Ranking minibinder mutations against FliS

The target is the flagellar secretion chaperone FliS from Desulfuromonadales.

Target sequence: MNAFLNQYQNNQVSTASPERILIMLYDGAIRFANRAKESLAAGDMEGKVDGINRTIAIVTELSTTLDHKVGGQIAAELDALYGFMVRELSRANLKNDSKALESVDGLLRHLRETWVQAIEVVQQDRNNGVAGQRRQGESAAAAI

Starting binder sequence: SNKGLSIPEQIALILQMYAVLQGLAFLIRRAKRDGDEEAAKELEEEYEEVAEELKEAMQDLKEDMQ

Structure prediction before any mutation:
């Protein structure tokens, strides 16, 4: 198991929102993909293999968190993207293909930014008082 | 839209809720791996609540896009 993820899970779970945990997984994957890119460029094959394997581990975790029953088309599209990343990372590892690493790094950064923007839009709505209306509906449901 | 949310705002809400579900799924698996079945059950209940809200938001988006 990735030591970064283990440390985070053990020490930070009660203080981080679930959506923040998703962003932290992306940050870990990007960090290891970048280490693999730098190691490959420097001729450090051990560092390349380690960075790729840690990136694969995180992307696989992201894939296994998908709920296809609830997520429908979104889950299917994300699963296809994660599968593509694992195949590209495997290719980069076997062929020392820096373009494959660049592709995975770019896709991870794009997806991360998309998640962050969605979270920020919703957070701004809550700061503007929209969350109060959501709380009222939740309270009515709890009064059953 | 009738709810006062534009299509881009509805998409953001759906994505944010799906990010919450993925985070909860991660936490549920961690809790089960650690043997904390009470925490896992509480997280699963939260998961189901968010999942219902997501289903509703996705249905609303489909109707607005028709």

All structures and outcomes here are a model's predictions, plausible but untested by experiment.

Round 1. L54, on the binder's second helix, rests against target V70. Would L54P make the binder better? Result: Probably not; it looks worse in the prediction. The model finds no reliable pose, perhaps because proline disrupts the helix. The starting design remains the template, the best design so far.

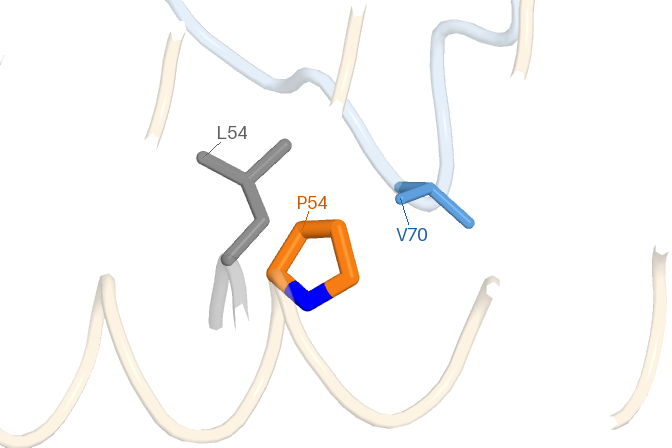
L54P beside target V70, with the old side chain gray, the new one orange and target residues blue. The close-ups each come from a single predicted structure, whose polar contacts are dashed; the text counts only contacts that most of the models share.

Round 2. A19, on the binder's first helix, touches target E19 and W115. Relative to the template, would A19Y be expected to raise or lower binding? Result: Lower it, most likely, and by a lot. No convincing complex forms, suggesting too little room for a ring.

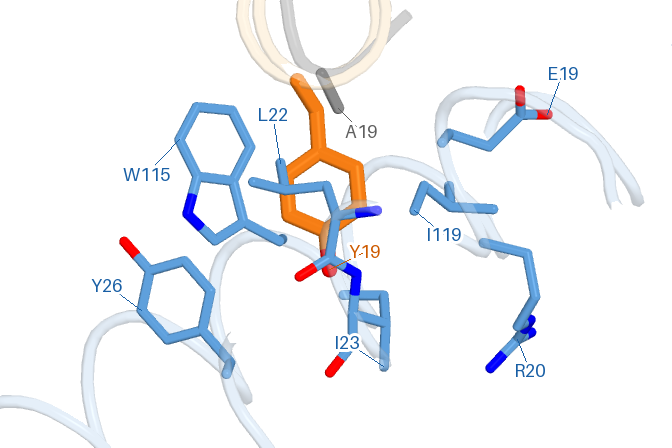
A19Y laid onto the template's pose, near target E19, L22, Y26 and W115.

Round 3. What's the verdict on A19F, at the same alanine beside target E19 and W115? Result: Unfavourable, with much weaker predicted binding. The pose is again uncertain. Phenylalanine lacks tyrosine's hydroxyl, so their shared bulk is the likelier problem.

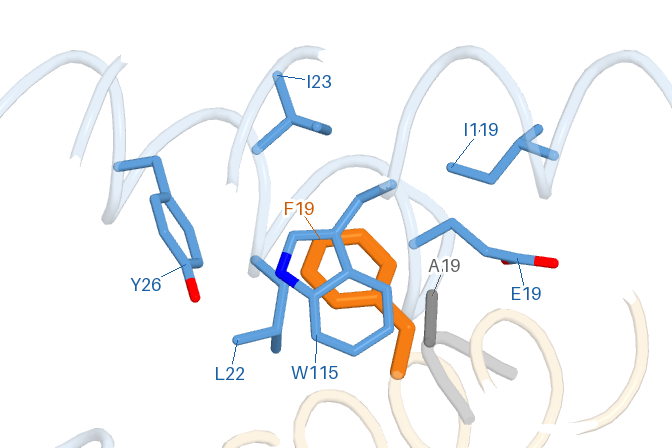
A19F among target E19, L22, Y26 and W115.

Round 4. What happens to binding in the A19L variant, where leucine replaces the methyl group facing target E19 and W115? Result: It is predicted to go down. The binder cannot be placed reliably. The loss is milder than with the rings, but even leucine seems too large.

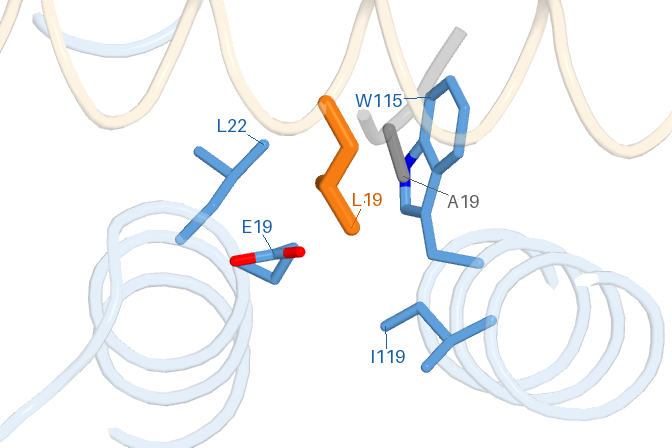
A19L near target E19, L22, W115 and I119.

Round 5. Binder F26 lies against target I21, L25 and E61. Is the F26I variant a gain or a loss for binding, in your view? Result: Seemingly a large gain, as modelled, and it becomes the template. The pose shifts, with isoleucine meeting target I21, L25 and T65. Binder L21 reaches target V70, while binder Q22 and R29 hydrogen-bond to the target backbone at L62 and T64, respectively. R29 loses its salt bridge to target E61. The smaller hydrophobic side chain may let the whole helix seat better.

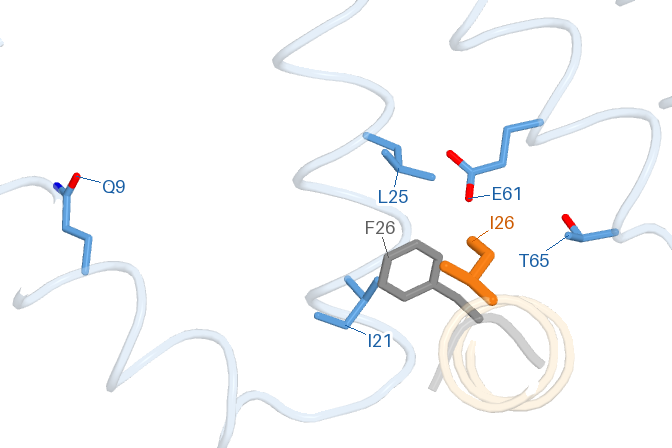
F26I with target I21, L25, E61 and T65.

Round 6. Binder R30 only grazes target L25 and E61. Would R30W make the binder better? Result: Probably, yes; predicted binding improves, and the template now carries F26I/R30W. Tryptophan covers target I21 and L25 and hydrogen-bonds to E61. Its broad ring and NH group plausibly suit a hydrophobic patch with an acidic edge.

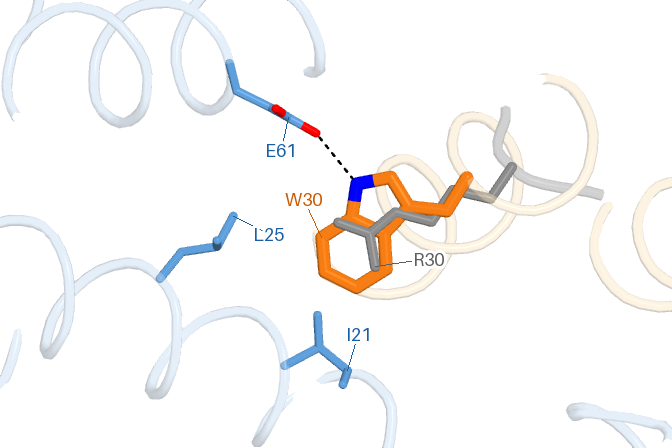
R30W with target I21, L25 and E61.

Round 7. Binder R29 leans on target T64 and hydrogen-bonds to its side chain and backbone. Would R29P be expected to raise or lower binding relative to the template? Result: Lower it, most likely. Proline merely brushes target M1, and binder W30 loses its contact with target I21 and its hydrogen bond to E61. Proline cannot donate arginine's hydrogen bonds and may also distort the helix.

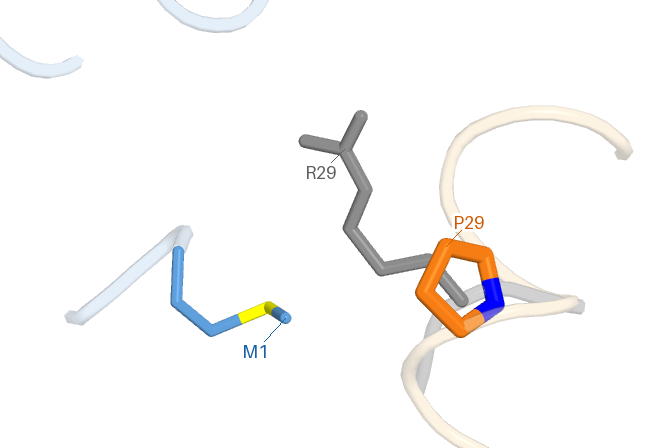
R29P near target M1, with the old binder laid onto the new pose.

Round 8. Binder A25 makes marginal contact with target T65. What's the verdict on A25L? Result: Unfavourable, with weaker predicted binding. Leucine reaches target T65 and D67, and binder Q22 also meets T65. These added contacts do not explain the loss, though leucine may be a poor match for such polar neighbours.

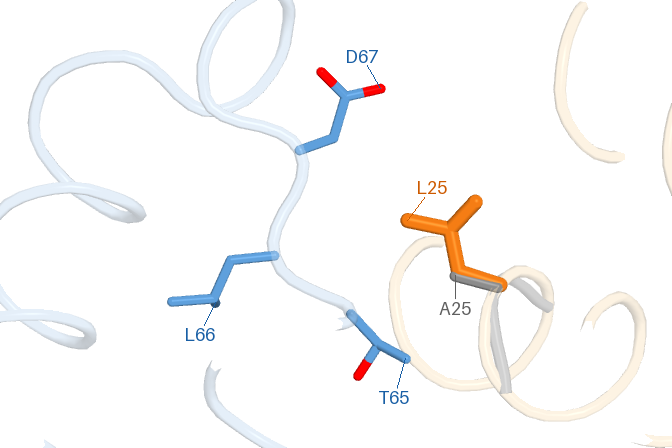
A25L beside target T65, L66 and D67.

Round 9. Binder L24 sits on target P18. What happens to binding in the L24I variant? Result: It likely goes down, by the model's estimate. Isoleucine touches the same proline, so the contacts offer no explanation. Branching nearer the backbone may fit this helical site less well.

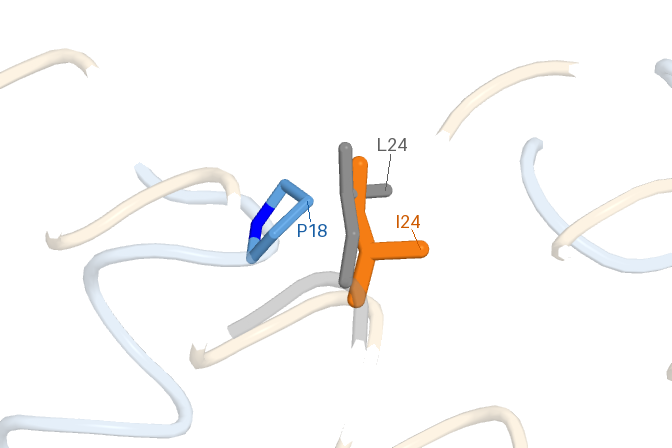
L24I beside target P18.

Round 10. E46, on the binder's second helix, has no consistent target contact. Would you call the E46F variant a gain or a loss for binding? Result: Seemingly a loss, as computed. The ring scarcely reaches target P18, while binder P8, I11 and L15 lose contact with E138, A141 and I144 at the target's C-terminal end. The mutation probably leaves a hydrophobic group with little to bury itself against.

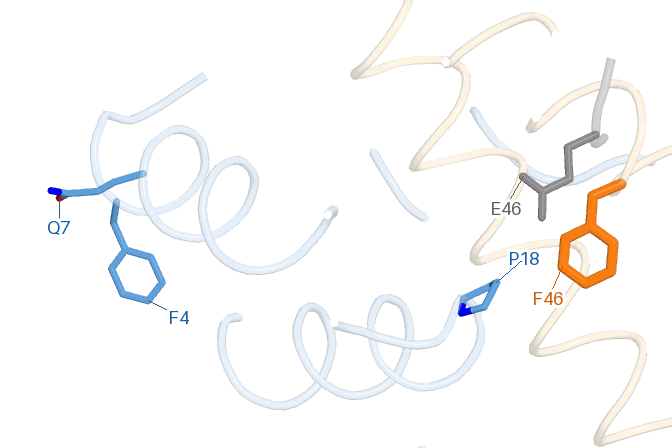
E46F with target F4, Q7 and P18.

Round 11. In the current template, binder A19 still touches target E19 and W115. Would A19M make the binder better? Result: Probably not; its prediction looks worse. Methionine adds target L22, I23 and I119, and binder Q16 hydrogen-bonds to target E19, but contacts with target E138, A141 and I144 disappear. Even a flexible side chain seems to fit here only at a cost.

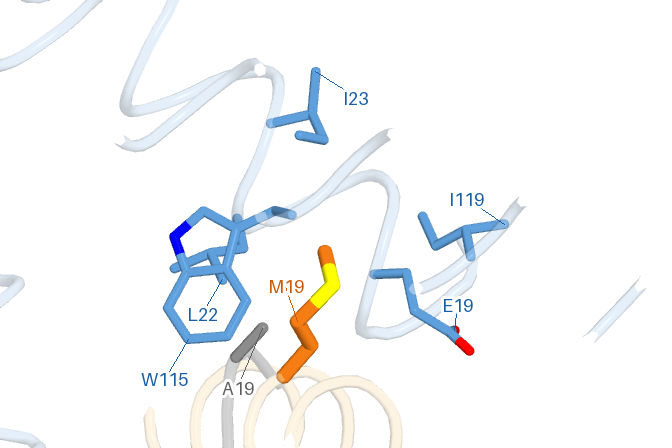
A19M among target E19, L22, I23, W115 and I119.

Round 12. Would A19I, replacing that same alanine against target E19 and W115, be expected to raise or lower binding? Result: Lower it sharply, most likely. Isoleucine adds target L22 and I119, and binder Q16 again bonds to target E19, but binder Y18 loses contact with target W115. Bulk may wedge the helices apart, consistent with every larger residue tried here ranking below alanine.

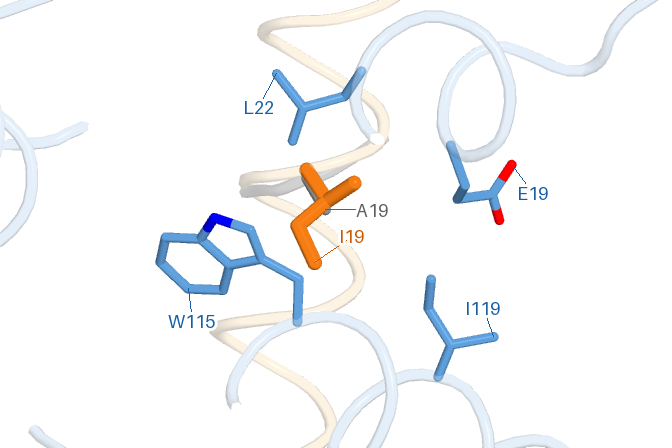
A19I among target E19, L22, W115 and I119.

Round 13. Binder G23 lies just within reach of target P18. What's the verdict on G23I? Result: Unfavourable, with far weaker binding expected. No dependable pose emerges. Having no side chain here may be what lets the helix approach the target closely.

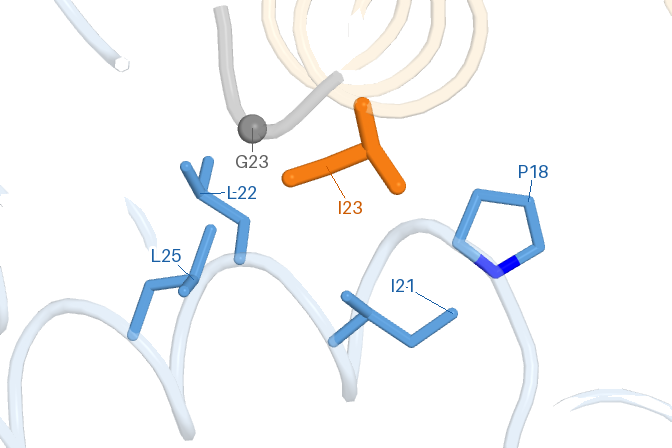
G23I with target P18, I21, L22 and L25.

Round 14. Binder L15 nestles against target W115, A118 and I144. What happens to binding in the L15F variant? Result: It is expected to go down. The ring keeps target W115 but trades A118 and I144 for I74 and T114. Both side chains are hydrophobic, so shape probably makes the difference.

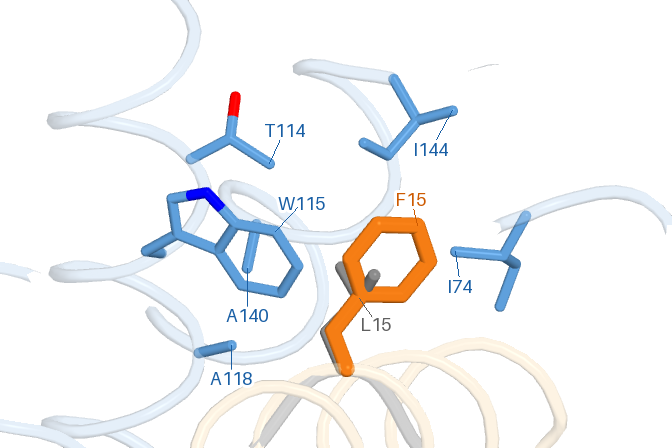
L15F with target I74, T114, W115, A118 and I144.

Round 15. Binder Y18 is surrounded by target L66, G71, I74, A75, L78 and W115. In your view, is the Y18R variant a gain or a loss for binding? Result: Seemingly a large loss, according to the model, which settles on no trustworthy pose. This largely nonpolar pocket presumably suits an aromatic ring much better than a charge.

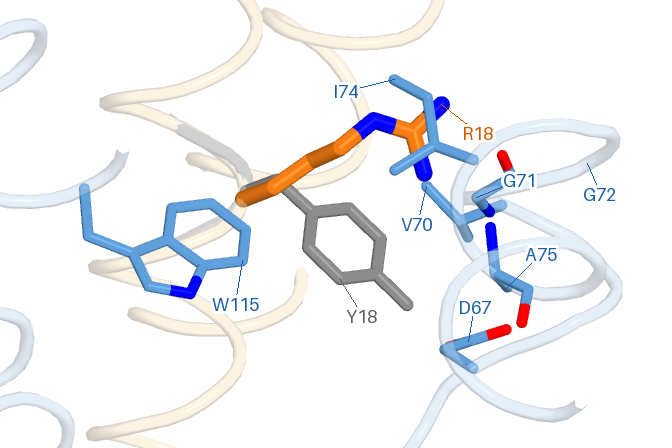
Y18R laid onto the template's pose, near target G71, I74, A75 and W115.

Round 16. Binder V20 contacts target P18 and E19. Would V20T make the binder better? Result: Probably not; it is predicted to be worse. Threonine keeps target P18 and hydrogen-bonds to E19. That bond may not repay the cost of losing a methyl group and drawing a hydroxyl out of water.

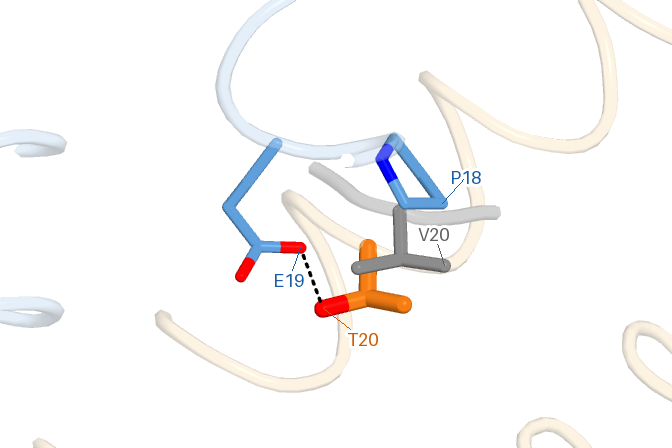
V20T beside target P18 and E19.

Round 17. Binder I26 presses on target I21, L25 and T65. Relative to the template, would I26R be expected to raise or lower binding? Result: Lower it greatly, most likely. The pose becomes uncertain. A long, charged side chain appears ill suited to a patch that favours compact isoleucine even over phenylalanine.

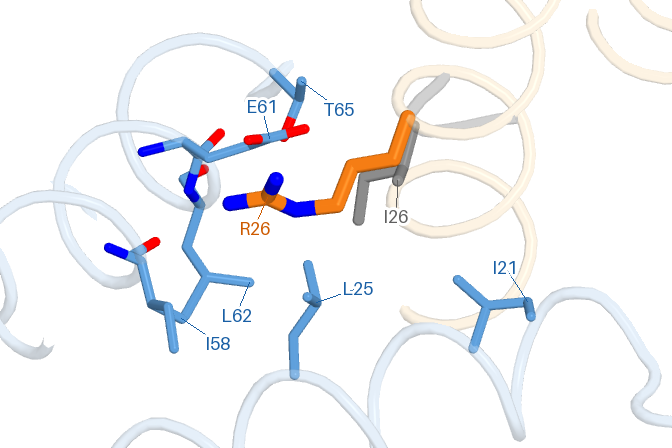
I26R laid onto the template's pose, near target I21, L25, E61 and T65.

Round 18. Binder L13 touches target V122. What's the verdict on L13F? Result: Neutral. Predicted binding is about the same, and the template keeps leucine. The ring only skims target V122, while binder Q16 gains contact with target A118 and binder R33 hydrogen-bonds to target Q9. These changes may offset one another, or position 13 may matter little.

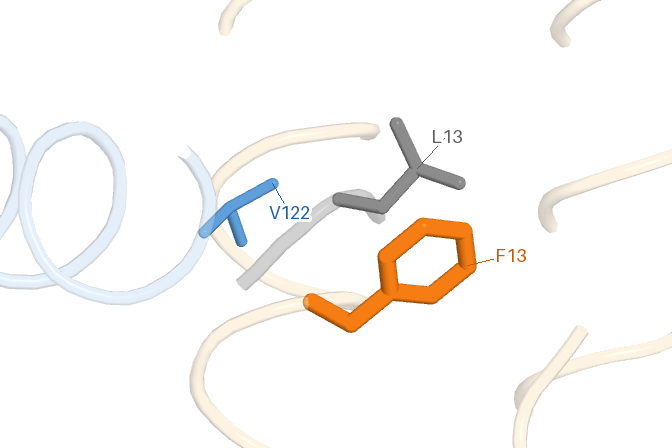
L13F beside target V122.

Round 19. Binder Q16 rests on target I119 and V122. What happens to binding in the Q16F variant? Result: It is predicted to go up, and the mutation joins the template. Phenylalanine keeps both contacts and adds target E19, although binder L13 loses target V122. A nonpolar ring probably complements isoleucine and valine better than an amide does.

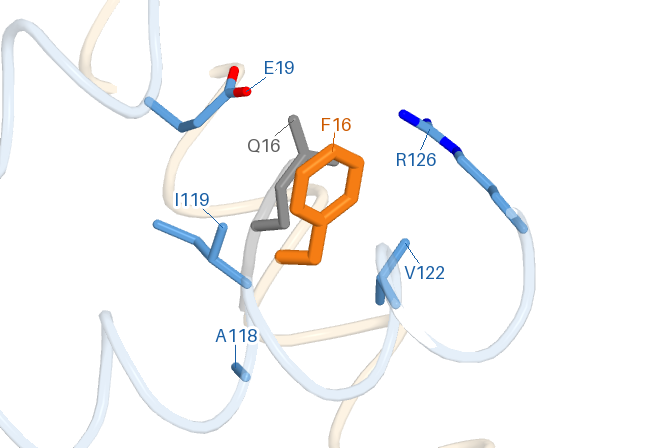
Q16F with target E19, I119 and V122.

The best design overall is Q16F/F26I/R30W, which ranks far above the start and has a confidently predicted interface.

Final binder sequence: SNKGLSIPEQIALILFMYAVLQGLAILIRWAKRDGDEEAAKELEEEYEEVAEELKEAMQDLKEDMQ

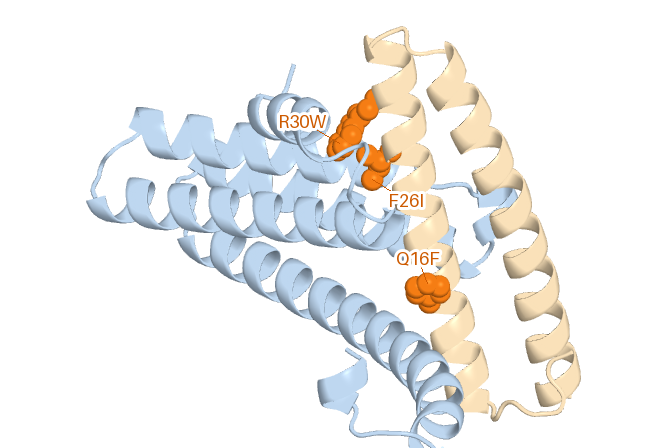
The final complex, with the target pale blue, the binder pale orange and side chains that differ from the start as orange spheres.

Against FliS, the predictions favour a mostly hydrophobic interface carried by the binder's first helix. Binder Y18 occupies the pocket around target I74, L78 and W115, with leucine preferred to phenylalanine at nearby position 15. Phenylalanine at binder position 16 covers target I119 and V122. Isoleucine at 26 and tryptophan at 30 share the patch around target L25, while binder V20 and L24 lie over target P18. Binder Q22, R29, W30 and R33 supply hydrogen bonds or salt bridges along the target stretch from E61 to T65, and the second helix adds contacts with target D67 and V70.

The predictions also favour keeping binder A19, G23 and A25 small, since extra contacts need not mean a better fit. They disfavour arginine at 18 or 26, threonine at 20, isoleucine at 24, phenylalanine at 46, and proline at helical positions 29 and 54.